Q: Which surface of the target does this minibinder cover? The target is the cystatin domain of cystatin-2 from Ornithodoros moubata.

Target: QDPTEARFLELAHFATSSQTEGREFYDTVVTVKEVETQVVAGMNYKLTIEISPSVCKIGEVQYSAEQCVPKDAQQKSTCVAVIYHVPW

Starting binder: GRPPSIIAILLPRGNNLFIFARRDERGRLRFVFVWRRNGREIRRIRLVDPSREELERALREILRPFLEAGEVDEELVRNVLEDLVAQQ

The predicted pose of the binder on its target:
């Protein structure tokens, strides 16, 4: 899969922003490095992404991929997000 | 293989289940299961250093309404459980 497609970046932001446990600032997505997909009775996604702490404080602002930019994009880590999309 | 950092299950009618894993300062593996409907938290289950059986029980408990509705099957439960075990 082409990791630069907008839909994968959107999924990466969604998964990354959902993780607020034990954190003060949202992480944000720097890069989608790799995407694997599997067609089942829906779609499974395995996204290998680079994330970095963002300027957006959890509880003070709503997460926005456009506004929640990295504090320091060179301070990044690799994360894997596995998404099971069950059809309606 | 390395366990995923984020697991998301996207379900019908605006339901999303998230499972986050992290190691705390004492090295204990902490799991948080969160059910959100239309962005609002409905339920949360926290586990510390769980056994496989404890992980499965929590997973089935939070998925219970969807299992009963036939929206989630045993294959999905098995696949998610294996991803959870891989984080240990």
């Amino acid at each position: 899969q082409d990791p630069t497609e907008a839909r994968f970046l959107e999924l990466a932001h969604f998964a990354t922003s959902s993780q607020t446990e034990g954190r003060e600032f949202y992480d944000t997505v720097v890069t989608v490095k790799e995407v694997e997909t599997q067609v089942v009775a829906g779609m499974n996604y395995k996204l290998t992404i680079e994330i970095s702490p963002s300027v957006c404080k959890i509880g003070e602002v709503q997460y926005s991929a456009e506004q929640c930019v990295p504090k320091d994009a060179q301070q990044k880590s690799t994360c894997v997000a596995v998404i099971y999309h069950v059809p309606w | 293989g390395r366990p995923p950092s984020i697991i998301a299950i996207l379900l019908p009618r605006g339901n999303n289940l998230f499972i986050f894993a992290r190691r705390d300062e004492r090295g204990r593996l902490r799991f948080v299961f969160v059910w959100r409907r239309n962005g609002r938290e409905i339920r949360r289950i926290r586990l510390v250093d769980p056994s496989r059986e404890e992980l499965e029980r929590a997973l089935r408990e939070i998925l219970r309404p969807f299992l009963e509705a036939g929206e989630v099957d045993e294959e999905l439960v098995r696949n998610v459980l294996e991803d959870l075990v891989a984080q240990q």

A: It covers an exposed strand and the neighboring helix. The binder's first strand pairs with the target's backbone from V80 to V86, its sheet lies against target F14, S18, Q19 and E21, and its second helix meets target Y84. All structures and effects on binding here are computed, reflecting a prediction model's judgment of the interface rather than measurement.

Q: Each mutant is built on and compared with the best binder so far, the incumbent. What does I7V do?

A: It is predicted to be tolerated, without gain, so the starting design stays. The shorter first-strand side chain still reaches target Y84.

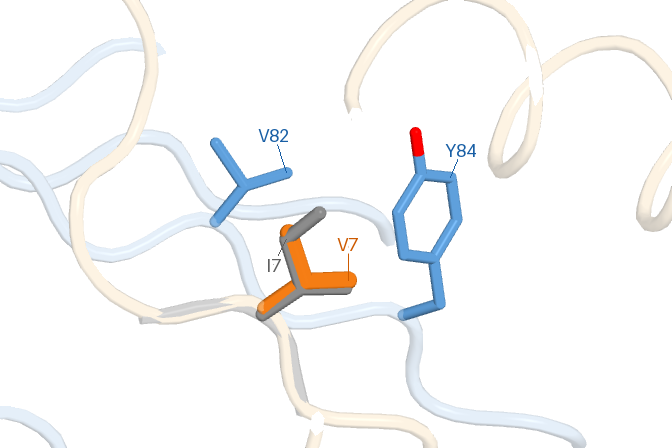
I7V near target V82 and Y84, with the old side chain gray, the new one orange and target residues blue. Dashes in these pictures mark polar contacts in a single prediction; the discussion ignores those that don't recur across predictions.

Q: And P12E/E68G?

A: The modelled interface improves, making this the incumbent. Binder position 12 rests against target W88 either way, and position 68, in the first helix, has no steady target contact, so the contacts don't explain the gain.

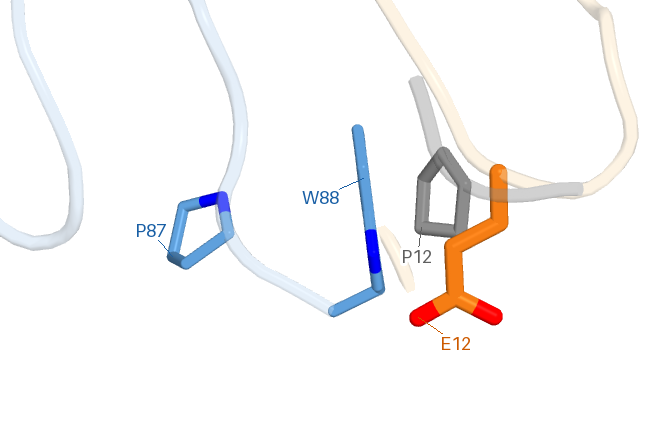
P12E beside target P87 and W88.

Q: What about P4W, in the binder's opening loop?

A: The predicted effect is negative, and it is dropped. Proline grazes the target strand, whereas tryptophan reaches target T16, Q19, I51 and C79 and hydrogen-bonds to D27. However, binder residues 10 to 12 lose contacts with target V86 and W88, suggesting that the new grip disturbs the strand's far end.

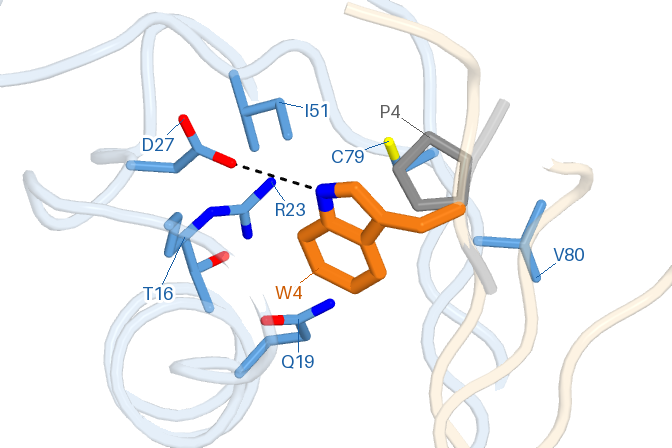
P4W among target T16, Q19, D27, I51 and C79.

Q: How does D83E fare?

A: It is computed to be favorable and is kept. This second-helix residue trades a hydrogen bond to target Y84 for light contact with target K46, V82 and Y84. The longer side chain may bring its negative charge nearer the lysine.

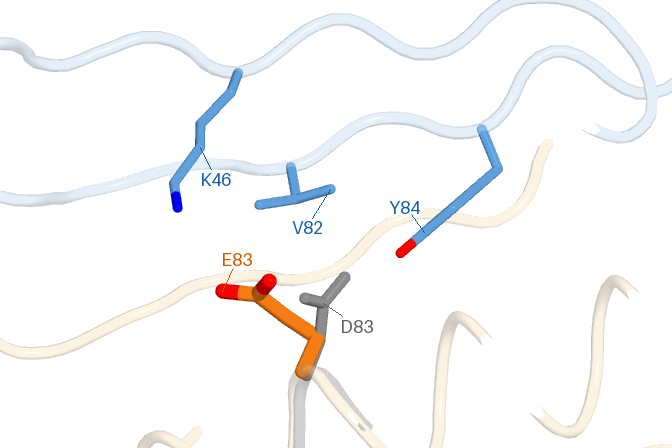
D83E with target K46, V82 and Y84.

Q: What happens with P4Y/S5L/A21V/L81I?

A: This mutant is predicted to stabilize the complex and becomes the incumbent. Binder L5 settles against target V80, which serine only brushes, while Y4 retains a backbone hydrogen bond to it. Binder R2 gains a salt bridge to target D27, and positions 21 and 81 stay off the interface. Better hydrophobic contact is plausible, but no mutation is isolated.

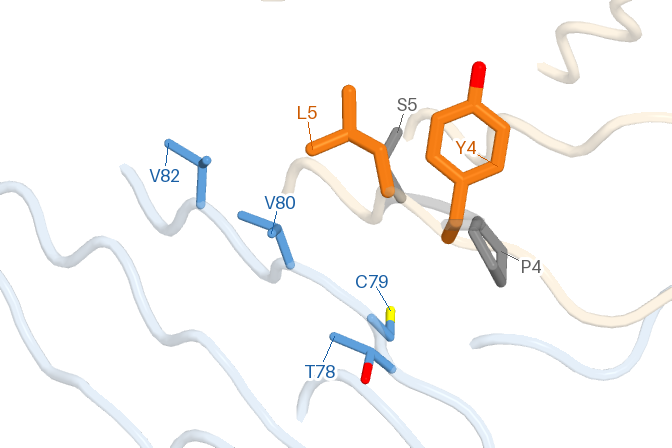
P4Y and S5L along target T78, C79, V80 and V82.

Q: And R2L/E12I/N79L?

A: The modelled interface deteriorates, so none is retained. Binder L2 touches target R23 but forfeits the salt bridge to D27. Binder I12 still meets target W88, and L79 reaches target V40 as well as Y84. The lost charge pair may contribute, though the mutations can't be separated.

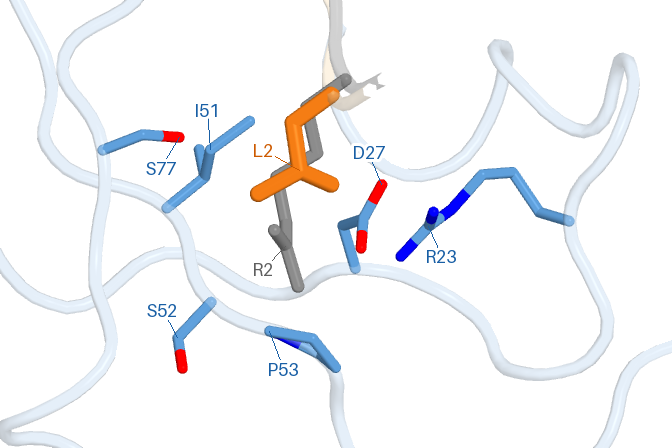
R2L near target R23, D27, I51 and P53.

Q: What does the reversal E12P do?

A: The predicted effect is neutral, and E12 stays. Both residues lie against target W88, hinting that glutamate itself is not the source of the P12E/E68G gain.

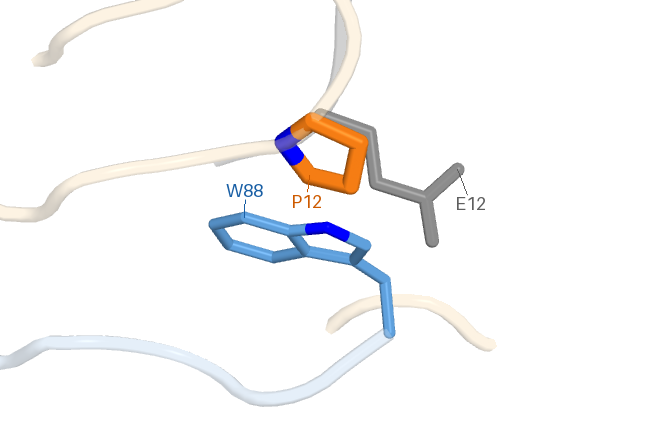
E12P beside target W88.

Q: How about I9S, in the first strand?

A: It is predicted to be damaging and is discarded. Isoleucine leans on target Y84, which the small, polar serine hardly reaches. Binder L10 and L11 also lose their contacts with target V86, so a hydrophobic side chain here may steady the strand pairing.

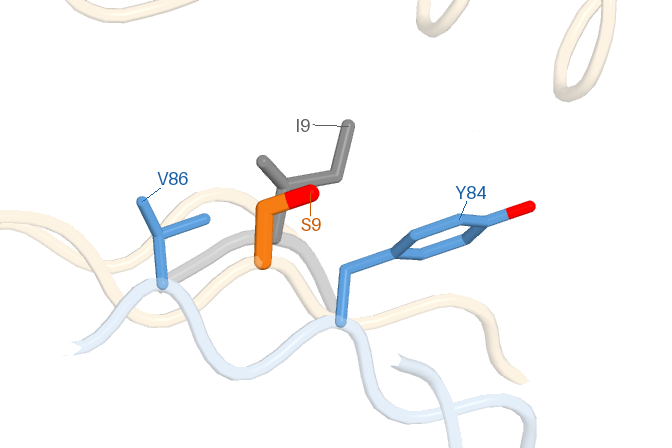
I9S with target Y84 and V86.

Q: And V80F, in the binder's second helix?

A: It is computed to be slightly unfavorable, so valine remains. Either side chain contacts target Y84, but the incumbent's salt bridge from E83 to target K46 disappears, perhaps because the bulkier ring shifts the helix.

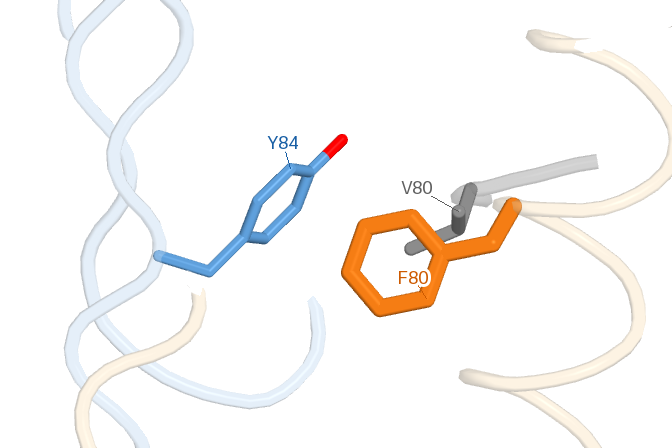
Binder V80F beside target Y84.

Q: What comes of Y4D/I7V/L29V?

A: The modelled interface improves slightly, and all three are carried forward. Binder D4 keeps the backbone bond to target V80, V7 still touches target Y84, and V29 has no steady target contact. Binder P3 gains target T78 and V80, while R2 loses its salt bridge to target D27, so that pair appears dispensable. No single mutation can take the credit.

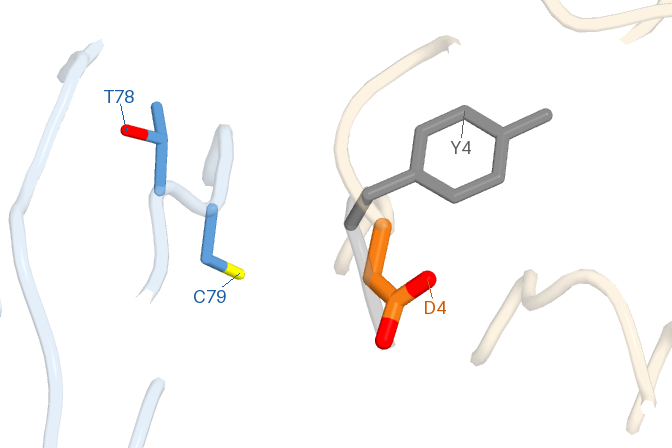
Y4D near target T78 and C79.

Q: What about L10P/E12P/E83D?

A: It is predicted to destabilize the complex greatly, and the incumbent stands. Binder P10 still touches target F14 and I83, but loses target H85 and the backbone bonds to Y84 and V86. Proline lacks an amide hydrogen and suits strands poorly, making L10P the likely main cause. E83D also gives up the salt bridge to target K46, while binder P12 keeps target W88.

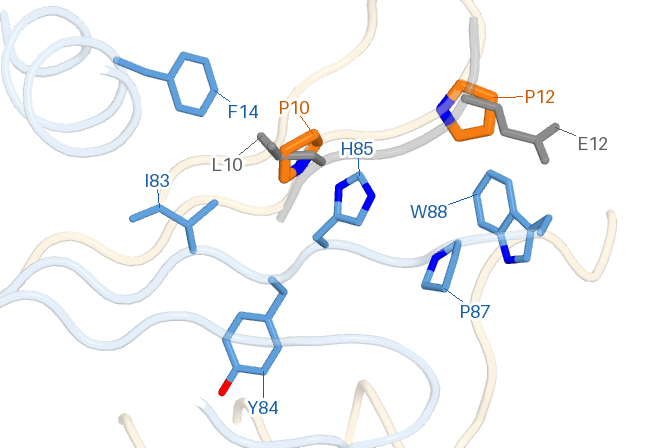
L10P and E12P with target F14, I83, Y84, H85 and W88.

Q: And I9L/L10K/E12Y/R46H?

A: This combination is predicted to be tolerated, without displacing the incumbent. Binder K10 preserves leucine's backbone bonds and its contacts with target F14, I83 and H85, probably helped by lysine's long hydrocarbon stem. Binder L9 and Y12 meet target Y84 and W88 respectively, while H46 loses arginine's salt bridge to target E21.

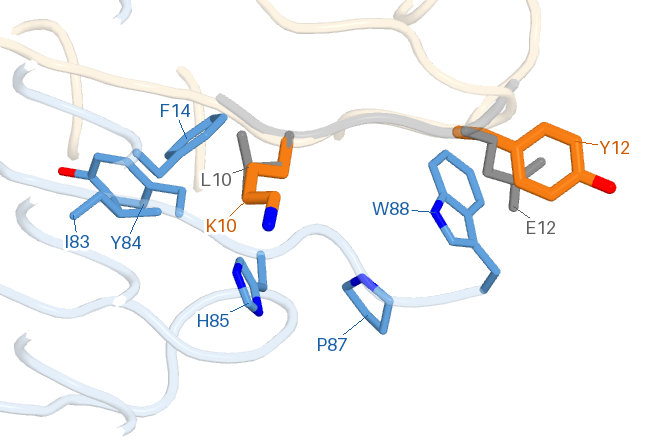
L10K and E12Y with target F14, I83, H85 and W88.

Q: How does P3M/L5V/N16M/F18S do?

A: The predicted effect is strongly negative, and it is rejected. Binder M3 and V5 stay on the target strand, and M16 gains contact with the target helix. In the second strand, F18S replaces a ring covering target F14 and S18 with just a hydrogen bond to target S18. Losing that cover is a plausible cause, though not an isolated one.

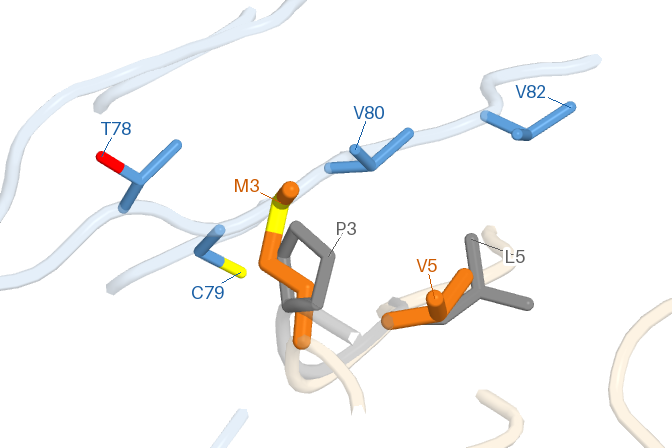
P3M and L5V along target T78, C79, V80 and V82.

Q: What does L11Y/R44A change?

A: The modelled interface holds about level, so the incumbent stays. Tyrosine contacts target V86 as leucine does. Alanine removes a fourth-strand salt bridge to target E21, for which binder R46 may compensate.

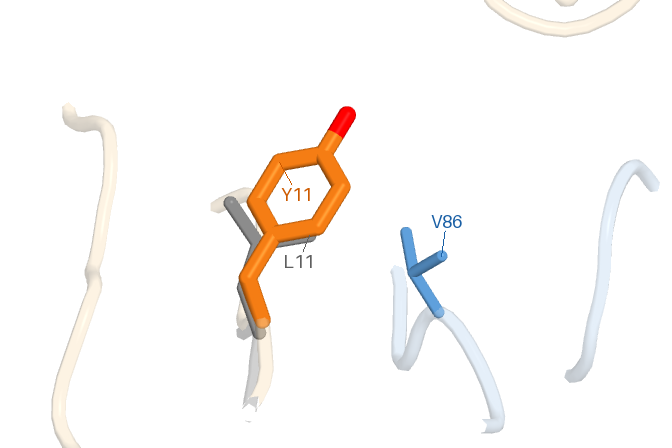
Binder L11Y beside target V86.

Q: And V32T/V77I?

A: It is computed to be neutral and is not adopted. In the third strand, threonine swaps valine's nonpolar contact with target E21 for a hydrogen bond, possibly an even trade. Binder position 77 has no steady target contact either way.

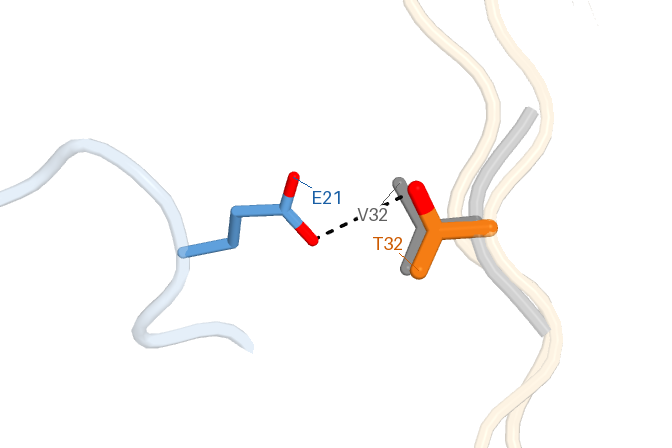
V32T beside target E21.

Q: What about P3T/D4F?

A: The pair is predicted to be tolerated, leaving the incumbent in place. Binder position 3 moves from target T78 and V80 to a hydrogen bond with target Q19. Binder F4 retains the backbone bond to target V80, which needs no particular side chain.

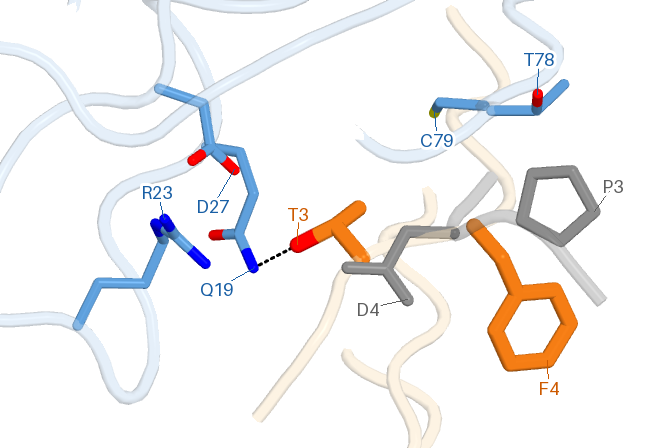
P3T and D4F, with the old binder laid onto the new pose, near target Q19, R23, D27 and T78.

Q: And P3F/A8F/L76V?

A: This mutant is predicted to be severely damaging and is set aside. Binder F8 keeps its backbone bonds and reaches target F14 as well as I83, but binder L10 loses both of those partners, suggesting that the ring crowds it out. Binder V76 also loosens contact with target A41 and Y84, and F3 adds target C79, so the cause remains uncertain.

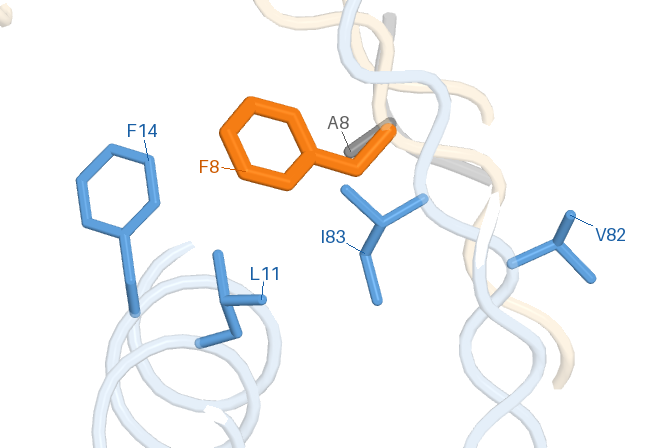
A8F among target L11, F14, V82 and I83.

Q: Which design is best overall?

A: The incumbent established by Y4D/I7V/L29V, whose predicted interface is confident and far better than the starting one. Relative to the start, it carries P4D/S5L/I7V/P12E/A21V/L29V/E68G/L81I/D83E.

Its sequence: GRPDLIVAILLERGNNLFIFVRRDERGRVRFVFVWRRNGREIRRIRLVDPSREELERALREILRPFLGAGEVDEELVRNVIEELVAQQ

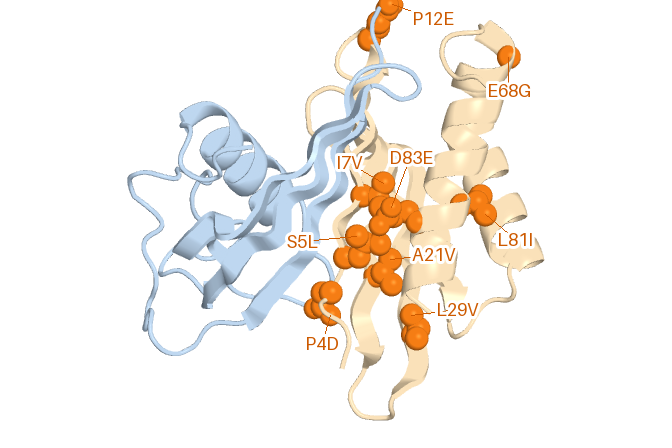
The final complex, target pale blue and binder pale orange, with side chains that differ from the start as orange spheres.

Q: What does this target want from a binder?

A: The predictions favor an unbroken strand pairing through binder positions 4, 6, 8 and 10 with target V80, V82, Y84 and V86. Along it, they favor hydrophobic side chains at 5, 6, 7 and 9, probably a small one at 8, and leucine or lysine at 10. The best design covers the target helix with aromatic F18 and F20, and sets its own E83 against target K46. Its R44 and R46 both pair with target E21, though mutants lacking either hold up.

The predictions disfavor tryptophan at binder position 4, serine at 9 and, mildly, phenylalanine at 80. Proline at 10, a large ring at 8 and loss of the ring at 18 also look worth avoiding, although each appears only alongside other mutations.